# Antibody Fv changes at a lysozyme interface

The target was lysozyme: MTISEYGLMFIRKWEGFRAKPYIDSSGMATIGYGFTFYPNGTKVTMQDKPISQREGIRIFKIIVKNYEKAVNKLIKVPISQNQFDALVSLCYNIGVGNFQKSALVSLVNKNPNSPEIANEFQKFVFANGKKLQGLVNRRADEARLYFEKTKKKVPMLIIATLVGLAGYFIYKRNKERRTK

The starting Fv, numbered sequentially along its heavy (H:) and light (L:) chains, was: VH: DVQLQESGPSLVKPSQTLSLTCSVTGDSPRIVALSWIRKFPGNRLEYMGYVLLSGSTTYNPSLKSRISITRDTSKNQYYLDLNSVTTEDTATYYCANFLGAYWGQGTLVTVSA VL: DIVLTQSPATLSVTPGNSVSLSCRASQSVSFDLHWYQQKSHESPRLLIKYIKFRESGIPSRFRGRGRGTRFRLSINSVETEDFGMYFCQQDFSNPWTFGGGTKLEIK

This is the structural model for those sequences.
Amino acid sequence: MTISEYGLMFIRKWEGFRAKPYIDSSGMATIGYGFTFYPNGTKVTMQDKPISQREGIRIFKIIVKNYEKAVNKLIKVPISQNQFDALVSLCYNIGVGNFQKSALVSLVNKNPNSPEIANEFQKFVFANGKKLQGLVNRRADEARLYFEKTKKKVPMLIIATLVGLAGYFIYKRNKERRTK
Amino acid sequence: DVQLQESGPSLVKPSQTLSLTCSVTGDSPRIVALSWIRKFPGNRLEYMGYVLLSGSTTYNPSLKSRISITRDTSKNQYYLDLNSVTTEDTATYYCANFLGAYWGQGTLVTVSA
Amino acid sequence: DIVLTQSPATLSVTPGNSVSLSCRASQSVSFDLHWYQQKSHESPRLLIKYIKFRESGIPSRFRGRGRGTRFRLSINSVETEDFGMYFCQQDFSNPWTFGGGTKLEIK
Repeated sequence: MTISEYGLMFIRKWEGFRAKPYIDSSGMATIGYGFTFYPNGTKVTMQDKPISQREGIRIFKIIVKNYEKAVNKLIKVPISQNQFDALVSLCYNIGVGNFQKSALVSLVNKNPNSPEIANEFQKFVFANGKKLQGLVNRRADEARLYFEKTKKKVPMLIIATLVGLAGYFIYKRNKERRTK
Repeated sequence: DVQLQESGPSLVKPSQTLSLTCSVTGDSPRIVALSWIRKFPGNRLEYMGYVLLSGSTTYNPSLKSRISITRDTSKNQYYLDLNSVTTEDTATYYCANFLGAYWGQGTLVTVSA
Repeated sequence: DIVLTQSPATLSVTPGNSVSLSCRASQSVSFDLHWYQQKSHESPRLLIKYIKFRESGIPSRFRGRGRGTRFRLSINSVETEDFGMYFCQQDFSNPWTFGGGTKLEIK
């Protein structure tokens, strides 16, 4: 699966954009939409030049793919687009290592619709031993996204085809009777 | 699916406390946050505040001295208390989830002597 | 507080024609701009979240666009069920605020 356009915007909302390097809540040099490294693998430093928002979006779309891959690898069951986007957002924020070893991944693989998953999002609210209100808010919004109803693409094409096919057979049978 | 329904008095006297309940039925895990919104005469909408699943609250600063939003998770109920009401608090009151995908039917509360 | 100014206040349209509703923010709300519809005697209904993403069940004739401080809601080929009030809403900064609304009415 790949992250949706909605999921990309969701992550950008919560990461926010910073044109200049800064030290994040965990002590890491950070720029753009939460980048601690660039697409070429080099680490962000406090001496790095500012980036434009357009460049930040370009870098973000590249870097997020690593987190898509991690979620695809670790989640072994079918999940909705909203569930995938929420998991990518969490993985992006807490890192692949913390995501991989989380009880959340185990619960999703057991039952992706388990209501306990909402509580598992709420466990990732600490940075440097401190509970951060910004993380509490983000985890709540990620849980909301995870459980947001996706209008199932019931195969409306398949349903319409079956109904149309049945209607065609009935139409054809009736027409033949009338002409005969 | 999720249903929200407001309940409480339709008439409150000035200086009293307006107390409303939002009851959540159906697929309750989809409600990770609940907001209170009111609509004044003349079609003006105002966000009053919200409470998250964690119990954390955020209030409109214009109401912060008068508002309390609480929850009872065992009953799937959320509560609004607005103290010291005046006729300016006459409105239709709604509860809604965090992003507003689910709304209650709304309840008109009139504040008059 | 971030003020959302909607225009026009009232928009009269013949069904089948297309319309565009404007919402302007007093300062940037980034992507945190949503659109609601409210018909007479009904609760508000979320149409568009985060500028352009239709809520589940919303017809494709509703389209949102914009960024920063300037936003529009388009309704292509207005249907009779579309008449009512339309509100933009921001959740970028507390307090979260609504626009004053645009009334869409039959011409």

No experimental measurements were used; all structures and binding effects were computational predictions.

## CDR-L2 and CDR-H3

The first mutant changed L:Tyr50 to Phe. This CDR-L2 tyrosine lay against target Tyr6, Met9 and Lys13 (target residues carry no prefix) and hydrogen-bonded to Lys13. When the change was introduced into the starting template, predicted binding declined sharply. No reliable bound arrangement emerged. Phenylalanine lacks only the hydroxyl, so that group probably mattered in this template.

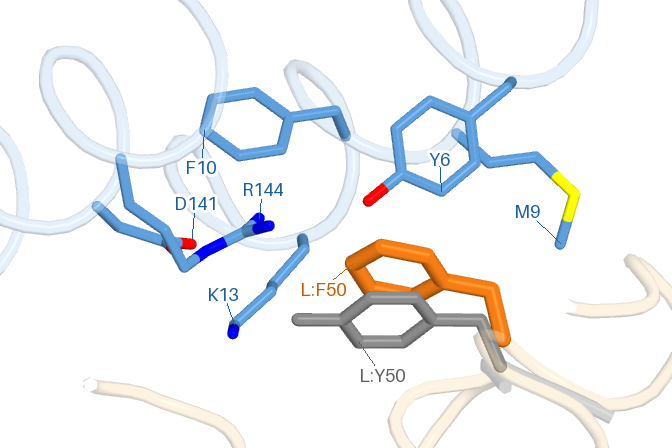
L:Tyr50 to Phe beside Tyr6, Met9 and Lys13, with the old side chain gray, the new one orange and target residues blue. Here and below, any dashes link polar atoms that lie close in one sampled model; the text counts only contacts that most of the models share.

H:Leu99 to Val altered a CDR-H3 residue that rested on Arg144. The predicted effect was strongly unfavorable. The Fv could not be placed with confidence; valine may have been too short to reach the arginine's aliphatic stem.

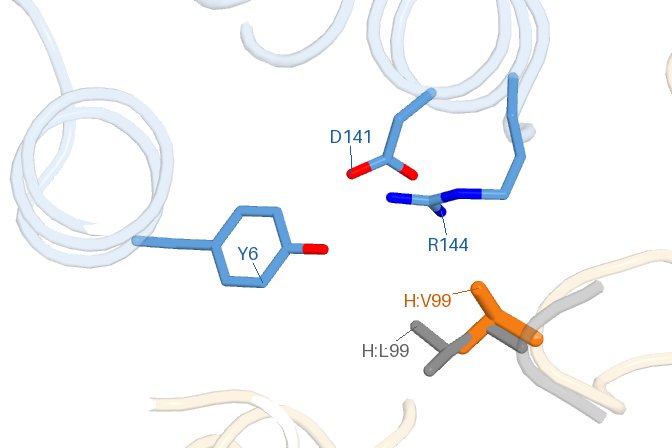
H:Leu99 to Val, with Tyr6, Asp141 and Arg144.

L:Tyr50 to Ile and L:Phe53 to Ser replaced two CDR-L2 rings, which together covered Glu5, Tyr6, Met9 and Lys13. The computed verdict was severe impairment. The binding geometry was uncertain, plausibly because this target helix had lost its aromatic cover, although the two effects were not separated.

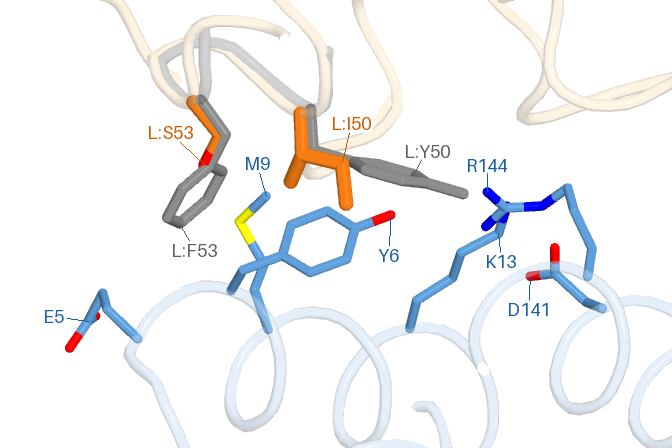
L:Tyr50 to Ile and L:Phe53 to Ser, overlaid on the template's pose near Glu5, Tyr6, Met9 and Lys13.

The next mutant combined H:Leu52 to Thr in CDR-H2, H:Leu99 to Tyr and L:Phe53 to Met. The leucines had contacted Ala140 and Arg144, respectively, and the phenylalanine Glu5, Tyr6 and Met9. According to the model, the combination likely diminished binding greatly. It gave no dependable complex, and with three nonpolar side chains altered together, none could be blamed alone.

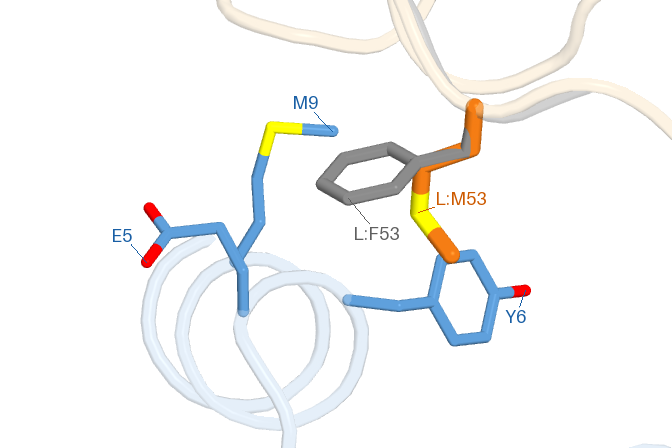
L:Phe53 to Met, overlaid on the template's pose near Glu5, Tyr6 and Met9.

## The interface rim and CDR-L1

H:Ala101 to Ser in CDR-H3 and L:Phe92 to Arg in CDR-L3 changed residues with no persistent target contact. Under these changes, the modelled interface became much stronger, and the mutant became the template. H:Ser101 only grazed Glu148, and L:Arg92 found no steady partner, so direct contacts did not explain the gain.

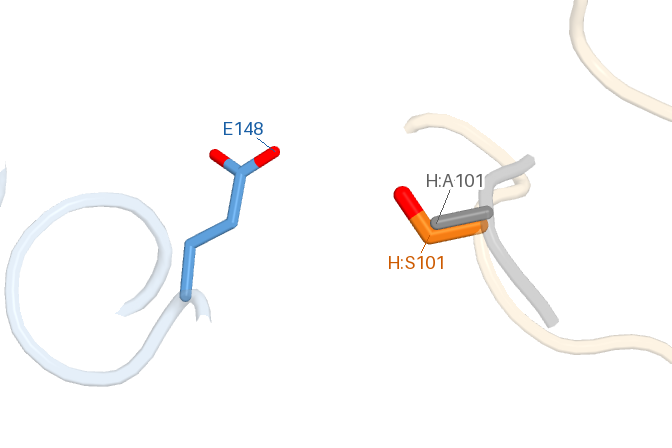
H:Ala101 to Ser beside Glu148.

L:Phe31 to Trp enlarged a CDR-L1 ring that sat against Met9, Arg12 and Lys13. When it entered the template, predicted binding declined. Tryptophan retained Met9 and Lys13 but lost Arg12, suggesting that the larger ring fitted this helical surface less well.

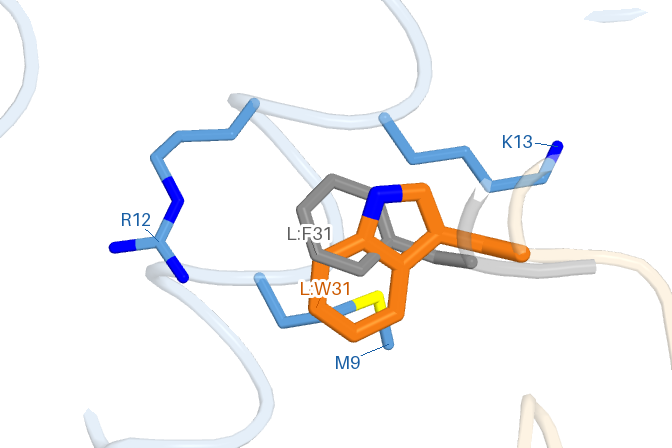
L:Phe31 to Trp, with Met9, Arg12 and Lys13.

## CDR-H2 and the surrounding contacts

H:Ser54 to Asn, H:Leu99 to Ile and L:Tyr50 to Phe were made together. The CDR-H2 serine had brushed Gln122 and Val136, and the leucine had met Arg144. The tyrosine had covered Tyr6, Met9 and Lys13, hydrogen-bonding in this template to Lys13 and Asp141. The predicted verdict was improvement, and all three changes were carried forward.

H:Asn54 hydrogen-bonded to Gln122, H:Ile99 stayed on Arg144, and L:Phe50 traded its hydrogen bonds for added packing against Arg144. Elsewhere, H:Arg30 stopped packing against Phe147, and L:Lys49 no longer lay near the like-charged Arg144. The amide's longer reach and reduced repulsion may have helped. Since L:Tyr50 to Phe alone had fared badly in the starting design, its effect apparently depended on other residues.

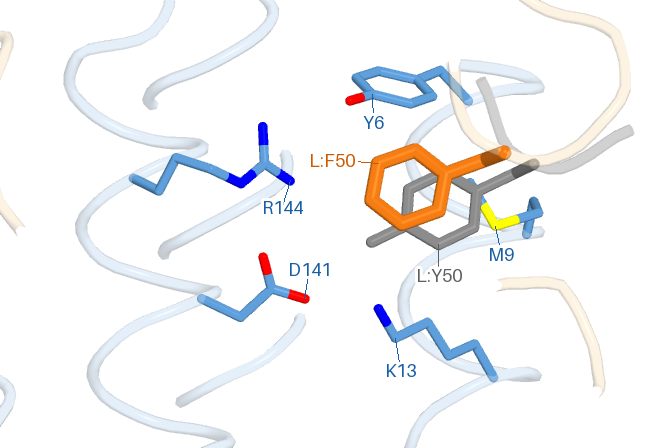
L:Tyr50 to Phe among Tyr6, Met9, Lys13, Asp141 and Arg144.

H:Leu52 to Val shortened the side chain resting on Ala140. The model indicated that this likely weakened binding substantially. Valine still reached Ala140, but the Fv shifted: H:Tyr50 gained a hydrogen bond to Asn137, H:Pro29 left Phe147, and H:Arg30 approached the like-charged Lys149. Keeping a shorter residue in contact may have compromised the fit elsewhere.

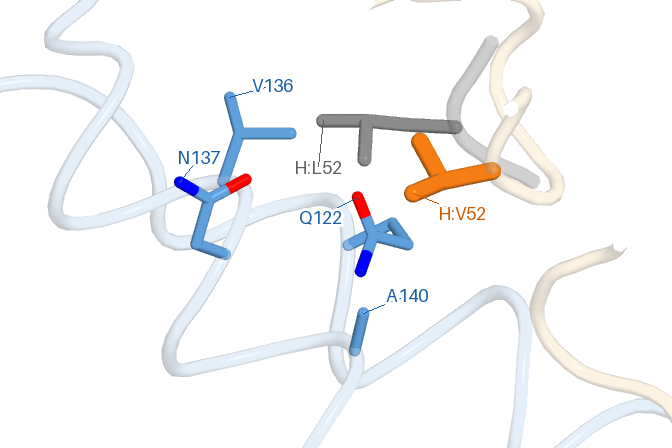
H:Leu52 to Val, with Gln122, Val136, Asn137 and Ala140.

H:Asp27 to Ser and H:Val32 to Ile, both in CDR-H1, accompanied L:Phe31 to Glu. The aspartate had no lasting contact, the valine adjoined Ala143 and Arg144, and the phenylalanine covered Met9, Arg12 and Lys13. With these changes, the predicted interface became far weaker. No trustworthy pose remained; crowding at H:Ile32 and loss of the light-chain ring were both possible causes.

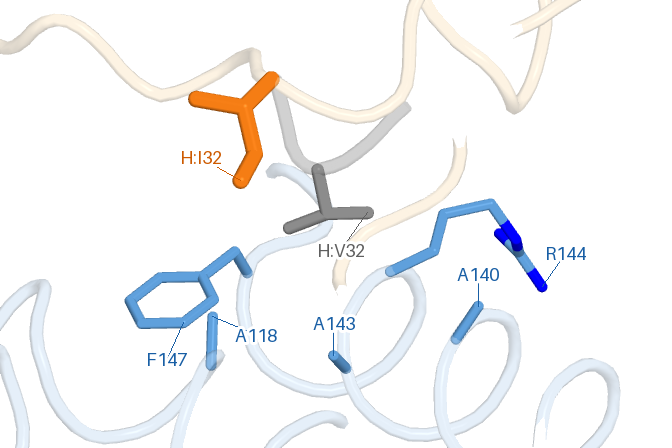
H:Val32 to Ile, overlaid on the template's pose near Ala143, Arg144 and Phe147.

H:Asn54 to Phe and H:Ile99 to Leu replaced a hydrogen-bond partner of Gln122 and a packing partner of Arg144. When both were introduced, computed binding fell steeply. H:Phe54 lay against Asn119 and Gln122 without the hydrogen bond, and H:Leu99 kept Arg144 while L:Phe50 lost it. A nonpolar ring probably suited the two target amides poorly, though its effect was not isolated.

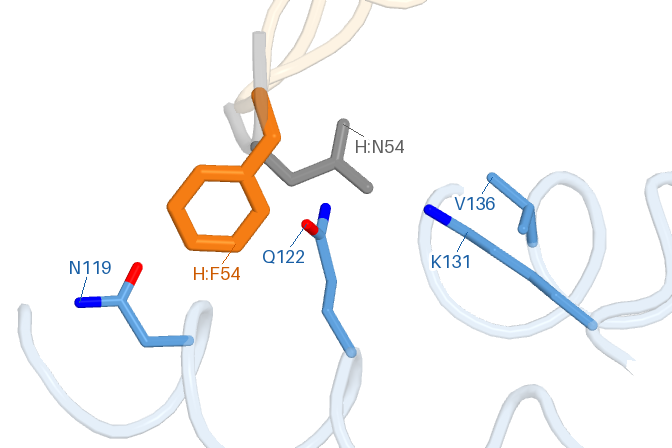
H:Asn54 to Phe, with Asn119, Gln122, Lys131 and Val136.

L:Asp91 to Ser removed a CDR-L3 charge that had no regular contact with the target. The predicted effect was favorable, and the change joined the template. Serine made no steady contact either, leaving the gain unexplained by contacts. One possibility was a lower cost of desolvation without the carboxylate.

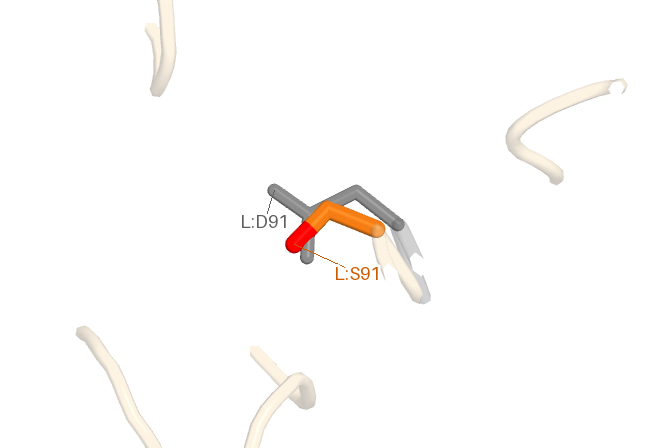
L:Asp91 to Ser, with no target residue near enough to draw.

H:Leu52 to Tyr put an aromatic ring at the position touching Ala140. The modelled verdict was marked impairment. Tyrosine retained Ala140 and added packing and a hydrogen bond with Asn137. H:Arg30 regained its packing against Phe147, but L:Phe50 lost Arg144. The new contacts apparently did not repay the cost of accommodating the ring.

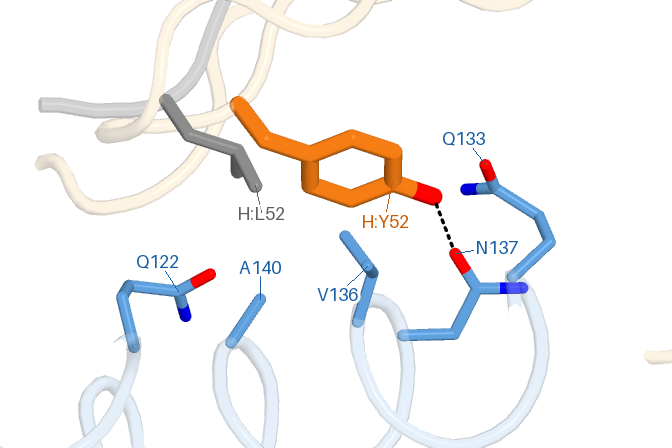
H:Leu52 to Tyr, with Val136, Asn137 and Ala140.

H:Leu52 to His placed a smaller, polar ring at the same Ala140 contact. Judging from the model, it likely reduced binding greatly. Histidine still met Ala140, so the contacts offered no explanation. Taken with valine and tyrosine, the result suggested a preference for leucine's size and nonpolar character.

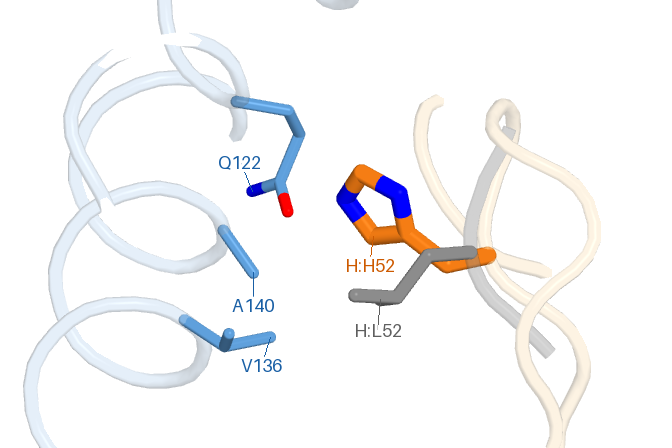
H:Leu52 to His, with Gln122, Val136 and Ala140.

## The Tyr6 to Lys13 patch and CDR-H1

L:Phe50 to Val removed the ring spanning Tyr6, Met9, Lys13 and Arg144. Under this change, the computed interface became weaker. Valine reached only Tyr6, H:Phe98 gained contact with Ala140, and L:Lys49 again lay near Arg144. The small side chain probably could not bridge the two target helices.

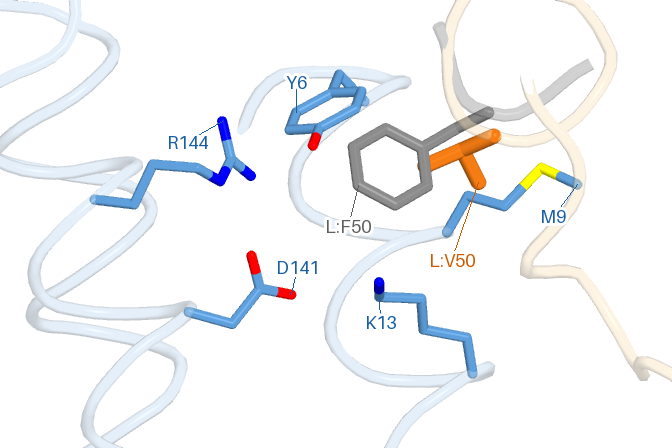
L:Phe50 to Val, with Tyr6, Met9, Lys13 and Arg144.

H:Leu53 to Ser and H:Asn54 to Ala in CDR-H2 were combined with L:Phe50 to Trp. The leucine had skimmed Ala118 and Asn119, the asparagine had bonded to Gln122, and the phenylalanine had bridged the Tyr6 patch and Arg144. When these entered the template, predicted binding dropped sharply.

The Fv moved, with H:Ser53 and the H:Ala54 backbone hydrogen-bonding to Asn119 and Gln122, and L:Trp50 settling against Lys13, Trp14 and Asp141. The H:Asp1 salt bridge to Lys149, the H:Arg30 hydrogen bond to Phe147 and the H:Val32 contact with Arg144 disappeared. These losses may have outweighed the new bonds.

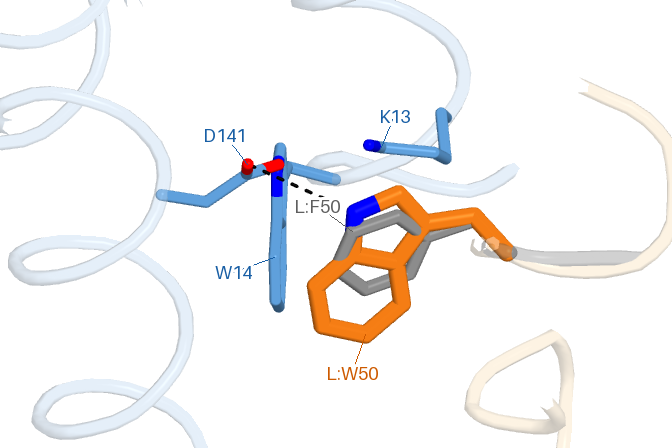
L:Phe50 to Trp near Lys13, Trp14 and Asp141, with the template overlaid on the mutant's pose.

H:Pro29 to Val and H:Arg30 to Ala in CDR-H1 came with L:Phe50 to Tyr at the bridging position. The proline had rested on Pro115 and Phe147, while the arginine lay along Lys149 and hydrogen-bonded to the Phe147 backbone. The computed effect was highly unfavorable.

In a shifted pose, H:Val29 kept the proline's partners, H:Ala30 scarcely reached Phe147, and L:Tyr50 exchanged Arg144 packing for a hydrogen bond to Asp141. Lys149 paired with H:Asp27 instead of H:Asp1. Losing the arginine's backbone anchor plausibly contributed.

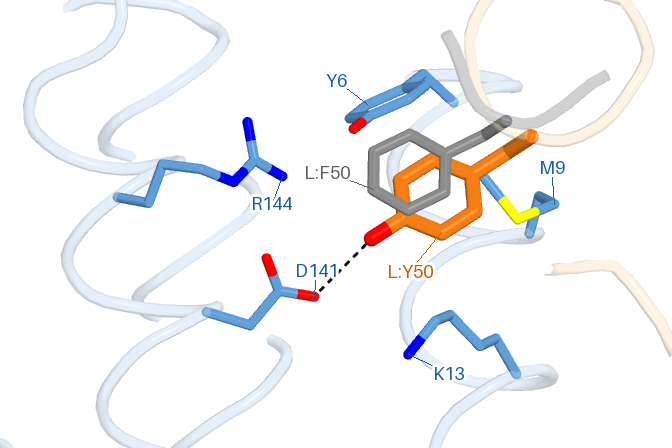
L:Phe50 to Tyr, with Tyr6, Met9, Lys13, Asp141 and Arg144.

H:Pro29 to Ser, L:Phe31 to Trp and L:Phe50 to Tyr altered the contact with Pro115 and Phe147 and both rings that shared Met9 and Lys13. The predicted verdict was a large impairment. H:Ser29 made only glancing contacts, L:Trp31 lost Arg12, and L:Tyr50 bonded to Asp141 but lost Met9 and Arg144. L:Lys49 also neared Arg144. Thinner packing at several sites was the likely cause.

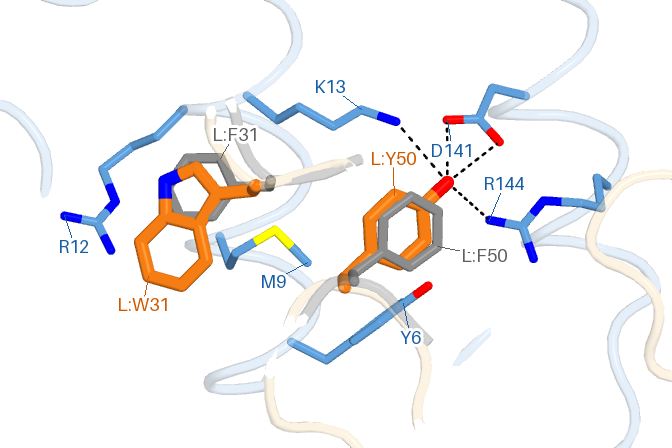
L:Phe50 to Tyr and L:Phe31 to Trp, with Met9, Arg12, Lys13, Asp141 and Arg144.

## The whole interface

The best design carried H:Ser54 to Asn, H:Leu99 to Ile, H:Ala101 to Ser, L:Tyr50 to Phe, L:Asp91 to Ser and L:Phe92 to Arg. Its interface was modelled with confidence, and its predicted binding was far better than that of the starting Fv.

Its sequence was: VH: DVQLQESGPSLVKPSQTLSLTCSVTGDSPRIVALSWIRKFPGNRLEYMGYVLLNGSTTYNPSLKSRISITRDTSKNQYYLDLNSVTTEDTATYYCANFIGSYWGQGTLVTVSA VL: DIVLTQSPATLSVTPGNSVSLSCRASQSVSFDLHWYQQKSHESPRLLIKFIKFRESGIPSRFRGRGRGTRFRLSINSVETEDFGMYFCQQSRSNPWTFGGGTKLEIK

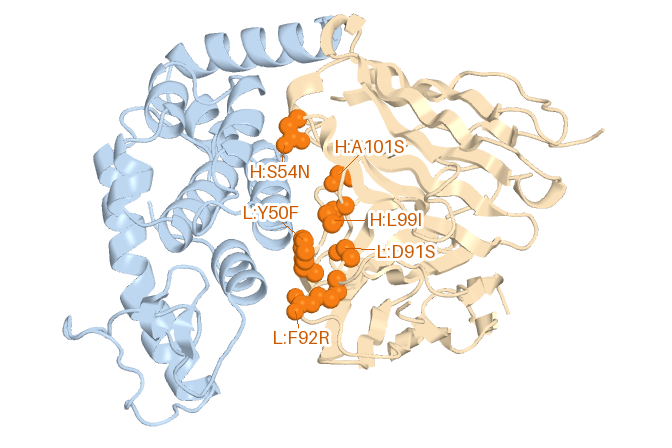
The final complex, with lysozyme pale blue, the Fv pale orange and side chains that differ from the start as orange spheres.

The predictions favored aromatic cover of the Glu5 to Lys13 helix by L:Phe31, L:Phe50 and L:Phe53, although L:Phe50 succeeded only alongside other changes. On the Ala140 to Phe147 helix, they favored nonpolar packing by H:Pro29, H:Val32, H:Leu52, H:Phe98 and H:Ile99, with H:Leu52 outperforming every replacement tried. The preferred design added hydrogen bonds from H:Asn54 to Gln122 and from H:Arg30 to the Phe147 backbone to this packing. Its salt bridges, whose residues were never varied, joined H:Asp1 to Lys149, L:Asp32 to Lys13 and L:Lys49 to Glu148.

Outside the main contacts, the predictions favored neutral L:Ser91 over aspartate, and H:Ser101 with L:Arg92 as a pair. They disfavored shortening packing residues to valine, enlarging the light-chain rings to tryptophan, and gaining hydrogen bonds at the expense of established packing.